Scientist: The target is phenazine biosynthesis protein PhzA from Pseudomonas fluorescens.

Target sequence: MPGSLSSGGFNDHLELRRKNRATVDQYMRTNGEDRLRRHELFTPDGSGGSWNTETGEPLVFKGHAKLAALGVWLHQCFPDWQWHNVRVFETDNPNHFWVESDGRGTTRVPGYPEGYCENHYIHSFELDNGKITQNREFMNPFEQLRALGIPVPKIKREGIPAS

Starting minibinder: MIKALDDDDIQLAYLLFLFSILAAYDPKPGIEFAEKLVEEFGGKFEIEYLLPDGSVIVIEKGKVRVLTEEEYRRR

Folding the sequences together gives this model.
Amino acid sequence: MPGSLSSGGFNDHLELRRKNRATVDQYMRTNGEDRLRRHELFTPDGSGGSWNTETGEPLVFKGHAKLAALGVWLHQCFPDWQWHNVRVFETDNPNHFWVESDGRGTTRVPGYPEGYCENHYIHSFELDNGKITQNREFMNPFEQLRALGIPVPKIKREGIPAS
Amino acid sequence: MIKALDDDDIQLAYLLFLFSILAAYDPKPGIEFAEKLVEEFGGKFEIEYLLPDGSVIVIEKGKVRVLTEEEYRRR
Repeated sequence: MPGSLSSGGFNDHLELRRKNRATVDQYMRTNGEDRLRRHELFTPDGSGGSWNTETGEPLVFKGHAKLAALGVWLHQCFPDWQWHNVRVFETDNPNHFWVESDGRGTTRVPGYPEGYCENHYIHSFELDNGKITQNREFMNPFEQLRALGIPVPKIKREGIPAS
Repeated sequence: MIKALDDDDIQLAYLLFLFSILAAYDPKPGIEFAEKLVEEFGGKFEIEYLLPDGSVIVIEKGKVRVLTEEEYRRR
């Protein structure tokens, strides 16, 4: 079998890849009360966050204590949140996965009207032996604003080709 | 600069993230959102946020100010 297994990292680490994949799949199935324990999928110093900031400086929650607090807040504020249409993409690095999905649910953020959020997501996962070292979330933040009932003024689209 | 003075407040961190997006997109609703954040969180955060017209949103000690570029430089 010359060539295919000698091409490198993809096939050399099939068991590690399966272990890491199982964690990614579990993350994308973690809804409701299970989010109170989602931080357990991370290494002790692992981080998660949103990378769609206006400057490129991410909003990051690092370590089990911060990630657990995030899980509590998410459960309170997005009580029926679910991921849909989940597609996992493996890379030639056994420790790196990309996921496309849709997310939707009720929003109940204190101080804001109850709303509904629907959005499209990309998640990047880096792992170490079945635990997440870094999760990066990419989405449209204007949908988050609208879900809170914060008006986002329309852009005037003169000179922009029609869709 | 956007700085949560209590980095354990998850809701503040989330709302400051959304503030930065809205203010970059449209300063007027951005300033209104900043005023709401001051009502909710008081002095638990600080902002120095440069707007496209050169003015700066400054929030410190629970007060919202919008400074011209010249006023900001004189501080």

Colleague: None of these binders has been made or tested, so all structures and binding effects are predictions.

Scientist: What do the binder mutations Q11I and Y25D do in the first trial?

Colleague: Both sit in helix 1. Gln11 hydrogen-bonds to the target's Trp73 and Pro110 backbone, while Tyr25 lies against its Phe142, Val152, Pro153 and Ile155. The pair ranks far worse, with no reliable pose, so the start remains the baseline. A charge facing that nonpolar patch may be costly, though either mutation could be responsible.

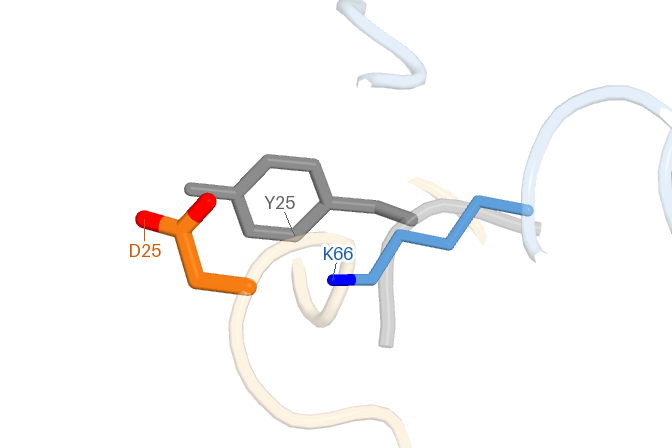
Y25D is shown with target Lys66, the old binder overlaid on the new pose, with the old side chain gray, the new one orange and target residues blue. Each close-up shows one of several predicted models, with close polar atoms joined by dashes; the discussion ignores those that don't recur across predictions.

Scientist: What about D26I with F33H?

Colleague: Asp26, in a loop, touches target Pro153, and Phe33, in helix 2, rests on target Tyr112 and Ile150. Predicted affinity falls sharply, and neither is kept. The binder's placement is too uncertain for contacts to explain why.

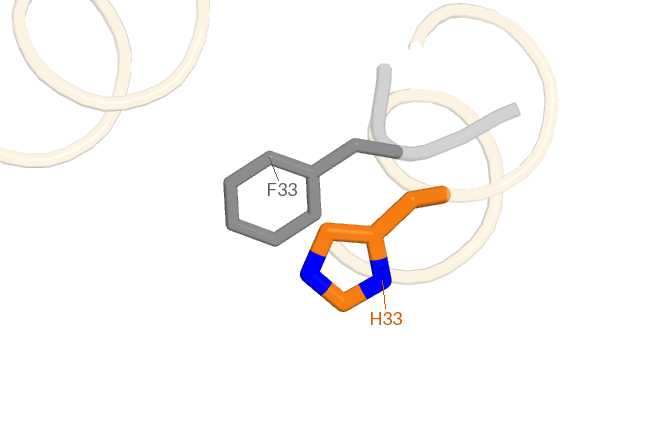
F33H is shown with the old binder overlaid on the new pose and no target residue near enough to draw.

Scientist: And Q11W with L18H?

Colleague: Gln11 sits against target Trp73 and Val109, and Leu18, further along helix 1, meets target Gln144 and Leu145. This ranks far worse and is dropped. No trustworthy pose emerges; tryptophan may be too bulky, or histidine too polar beside Leu145.

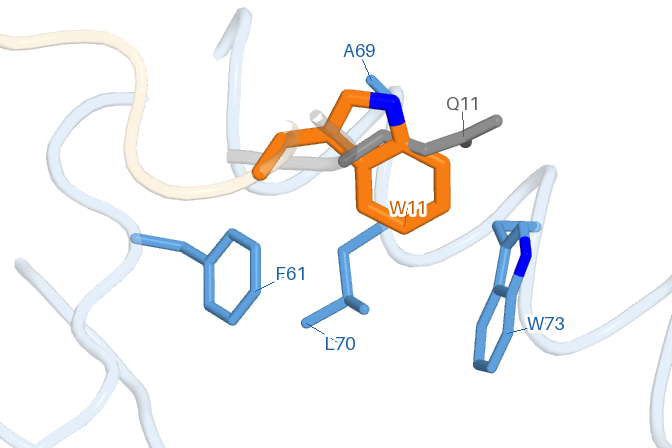
Q11W is shown with target Phe61, Ala69, Leu70 and Trp73, the old binder overlaid on the new pose.

Scientist: How do I21T and Y25V fare?

Colleague: In helix 1, Ile21 contacts target Thr53, Glu54, Pro141 and Phe142, while Tyr25 adds hydrogen bonds to the target backbone at Pro153 and Ile155 to its packing. The modelled interaction gets stronger, making this the baseline. Thr21 now meets target Pro141, Phe142 and Leu145, and Val25 keeps Phe142 and Pro153. Target Glu54 switches its hydrogen bond from binder Ser20 to Tyr49. Smaller side chains may seat the helix better, but neither mutation can be credited alone.

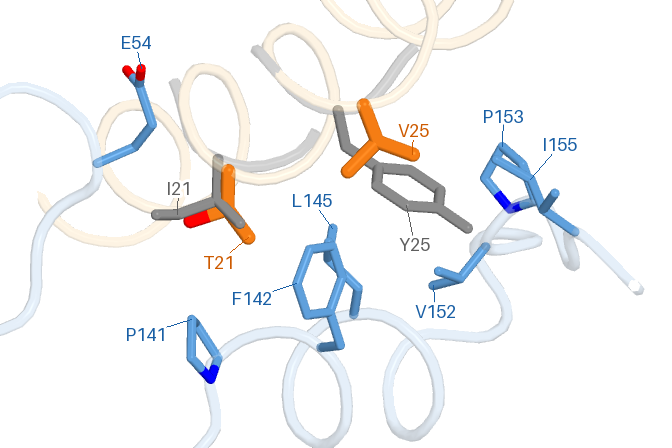
I21T and Y25V are shown with target Glu54, Pro141, Phe142, Leu145 and Pro153.

Scientist: What happens with Q11A and E40L?

Colleague: Gln11 bonds to target Trp73 and Pro110, whereas Glu40, in helix 2, only grazes target Tyr112. Predicted affinity is about unchanged, and the baseline stays. Ala11 still touches Trp73, and Leu40 merely brushes the target loop from Pro110 to Tyr112. The glutamine's hydrogen bonds seem dispensable, unless Leu40 offsets their loss.

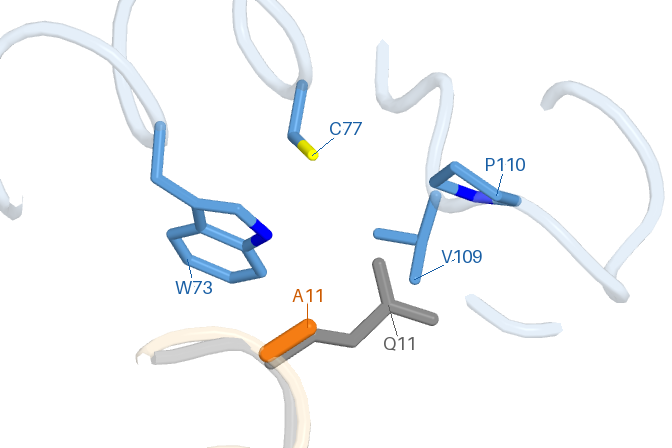
Q11A is shown with target Trp73, Cys77, Val109 and Pro110.

Scientist: And E40L alongside I10P?

Colleague: Glu40 is at the fringe, and Ile10, early in helix 1, lies on target Phe61, Ala69, Leu70 and Trp73. The design ranks slightly better, so both carry forward. Pro10 keeps those contacts except Phe61, which binder Ala13 picks up, and Leu40 settles against target Tyr112. Proline is often tolerated in a helix's first turn, and leucine may suit the aromatic ring better than glutamate.

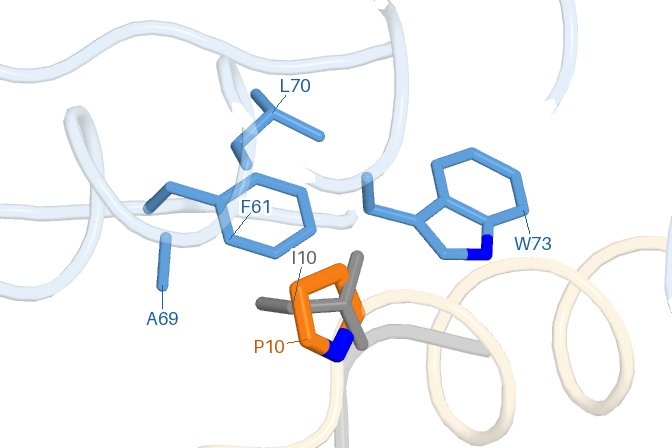
I10P is shown with target Phe61, Ala69, Leu70 and Trp73.

Scientist: What comes of P10Y with P29F?

Colleague: Pro10 touches target Ala69, Leu70 and Trp73, while Pro29, in helix 2, has no lasting contact. The pair is computed to be strongly unfavorable and is discarded. Tyr10 adds target Phe61 and a hydrogen bond to the Lys66 backbone, and Phe29 reaches target Pro151 to Pro153. However, binder Asp7 loses its salt bridge to Lys66, though Asp8 gains one, and Gln11 loses its bond to Trp73. The rings may gain contacts by displacing the binder.

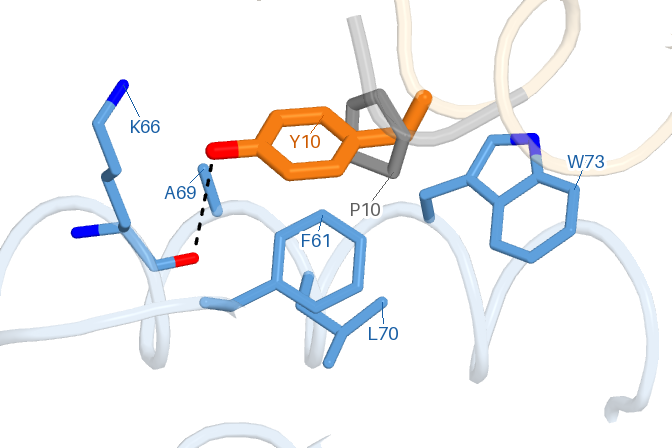
P10Y is shown with target Phe61, Lys66, Ala69, Leu70 and Trp73.

Scientist: How about L15I and Y49H?

Colleague: Leu15, in helix 1, leans on target Tyr112, and Tyr49, in strand 2, touches and hydrogen-bonds to target Glu54. The modelled interaction gets much weaker, so the baseline holds. Both new residues only skim the target, and binder Phe33 loses Tyr112. Isoleucine's branch near the backbone may fit poorly, and histidine may be too short to hold Glu54.

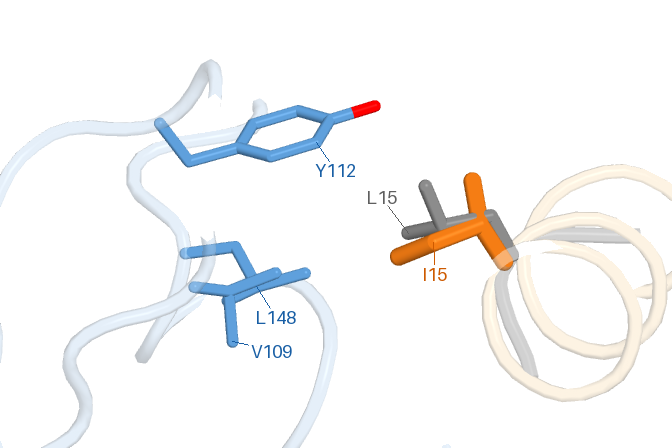
L15I is shown with target Val109, Tyr112 and Leu148.

Scientist: What do F17H and S20N change?

Colleague: Midway along helix 1, Phe17 nestles among target Ser50, Thr53, Leu59, Met139 and Pro141, while Ser20 hardly reaches target Glu54 and Thr55. Predicted affinity falls, and both are left behind. His17 retains only Leu59, and Asn20 hydrogen-bonds to the Thr55 backbone. That bond probably cannot repay the lost nonpolar packing.

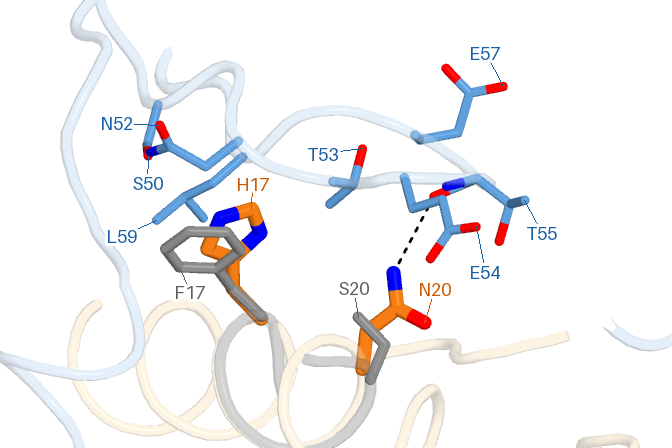
F17H and S20N are shown with target Ser50, Thr53, Glu54, Thr55 and Leu59.

Scientist: And L18I with P29Y?

Colleague: Leu18 contacts target Gln144 and Leu145, and Pro29 has no regular partner. This ranks far worse and is not kept. Without a dependable pose the cause is unclear, but leucine's shape may matter, or proline may help organize helix 2.

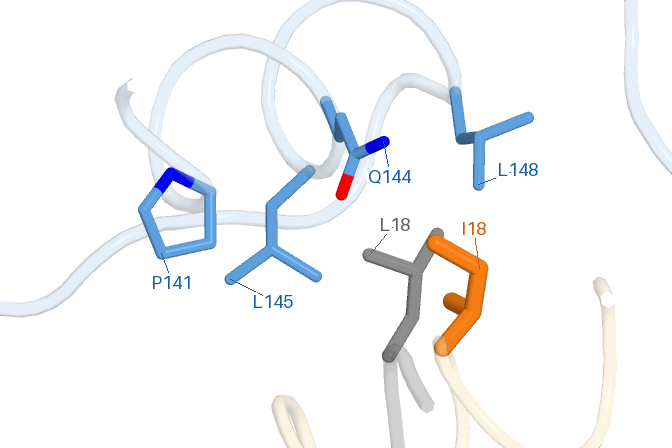
L18I is shown with target Pro141, Gln144, Leu145 and Leu148.

Scientist: Where do P10I and L15F lead?

Colleague: Pro10 lies on target Ala69, Leu70 and Trp73, and Leu15 on target Tyr112. Predicted affinity falls steeply, leaving the baseline in place. Ile10 regains target Phe61, Phe15 trades Tyr112 for Val109, and binder Gln11 loses target Val109 and Pro110. Since earlier baselines accommodate Ile10, the likelier cause is Phe15 crowding that target loop.

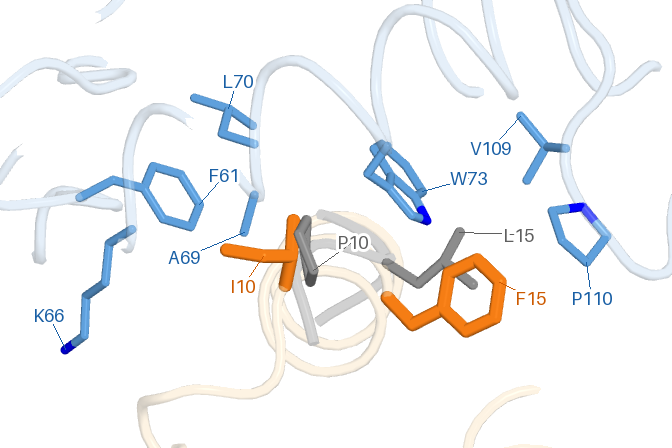
P10I and L15F are shown with target Phe61, Trp73, Val109 and Pro110.

Scientist: What about A13R with F33M?

Colleague: Ala13, in helix 1, touches target Phe61, and Phe33 touches target Tyr112 and Ile150. The modelled interaction gets slightly stronger, and this becomes the baseline. Arg13 lies along target Leu59 and Phe61 and hydrogen-bonds to the Val60 backbone. Met33 meets target Leu145 and Ile150, and binder Asp8 gains a salt bridge to target Lys66. Arginine's long stem and polar tip may suit this target strand, although methionine's flexibility could also contribute.

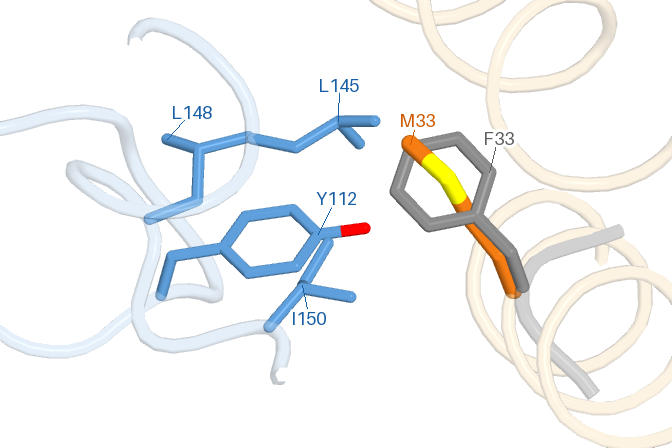
F33M is shown with target Tyr112, Leu145, Leu148 and Ile150.

Scientist: How does L15I do with S20T?

Colleague: Leu15 rests on target Tyr112, and Ser20 just brushes target Glu54 and Thr55. The pair is computed to be unfavorable, so it is dropped. Ile15 keeps Tyr112 and Thr20 packs against Thr55, so the contacts do not explain the decline. Both trials containing L15I rank worse, which suggests a preference for leucine without isolating it.

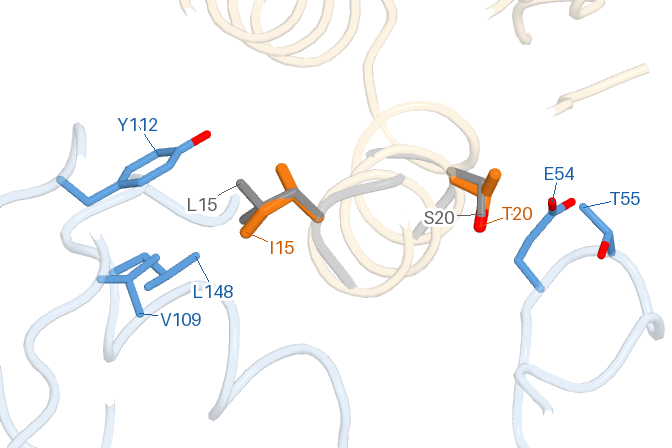
L15I and S20T are shown with target Glu54, Thr55, Val109, Tyr112 and Leu148.

Scientist: And L22Q with Y49K?

Colleague: Leu22, in helix 1, contacts target Leu145, and Tyr49 hydrogen-bonds to target Glu54. The design ranks worse, and the baseline stands. Gln22 keeps Leu145, adds target Ile150 and bonds to the Pro151 backbone, while Lys49 forms a salt bridge with Glu54. Yet binder Pro10, Gln11 and Phe17 each lose some packing. That loss, or the cost of stripping water from polar groups, may outweigh the new bonds.

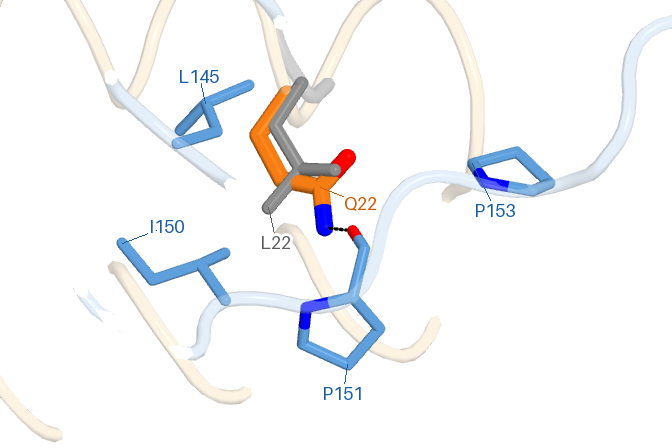
L22Q is shown with target Leu145, Ile150, Pro151 and Pro153.

Scientist: Which design is best overall?

Colleague: The one carrying I10P, A13R, I21T, Y25V, F33M and E40L, which ranks far better than the start.

Its sequence: MIKALDDDDPQLRYLLFLFSTLAAVDPKPGIEMAEKLVELFGGKFEIEYLLPDGSVIVIEKGKVRVLTEEEYRRR

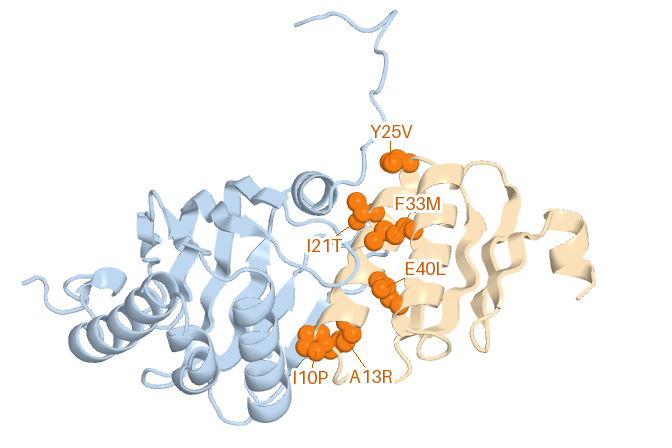
The final complex has the target in pale blue and the binder in pale orange, with side chains that differ from the start as orange spheres.

Scientist: What does this target want from a binder?

Colleague: The predictions favor a largely nonpolar face on helix 1: Phe17 against target Leu59, Met139 and Pro141, Leu15 against Tyr112, and Leu18 and Leu22 against Leu145. Compact residues flank it, with Pro10 by target Trp73, and Thr21 and Val25 by target Phe142. Helix 2 adds the aliphatic Met33 and Leu40. The favored polar contacts run from binder Asp7 and Asp8 to target Lys66, Arg13 to the Val60 backbone, Tyr14 to Gln144, and Tyr49 to Glu54.

Because the mutations come in pairs, single positions remain uncertain. Still, the predictions favor keeping the binder's Leu15, Leu18 and Tyr49, and avoiding aromatic rings at 10, 11 and 29, aspartate at 25, and polar replacements at 17, 22 and 33.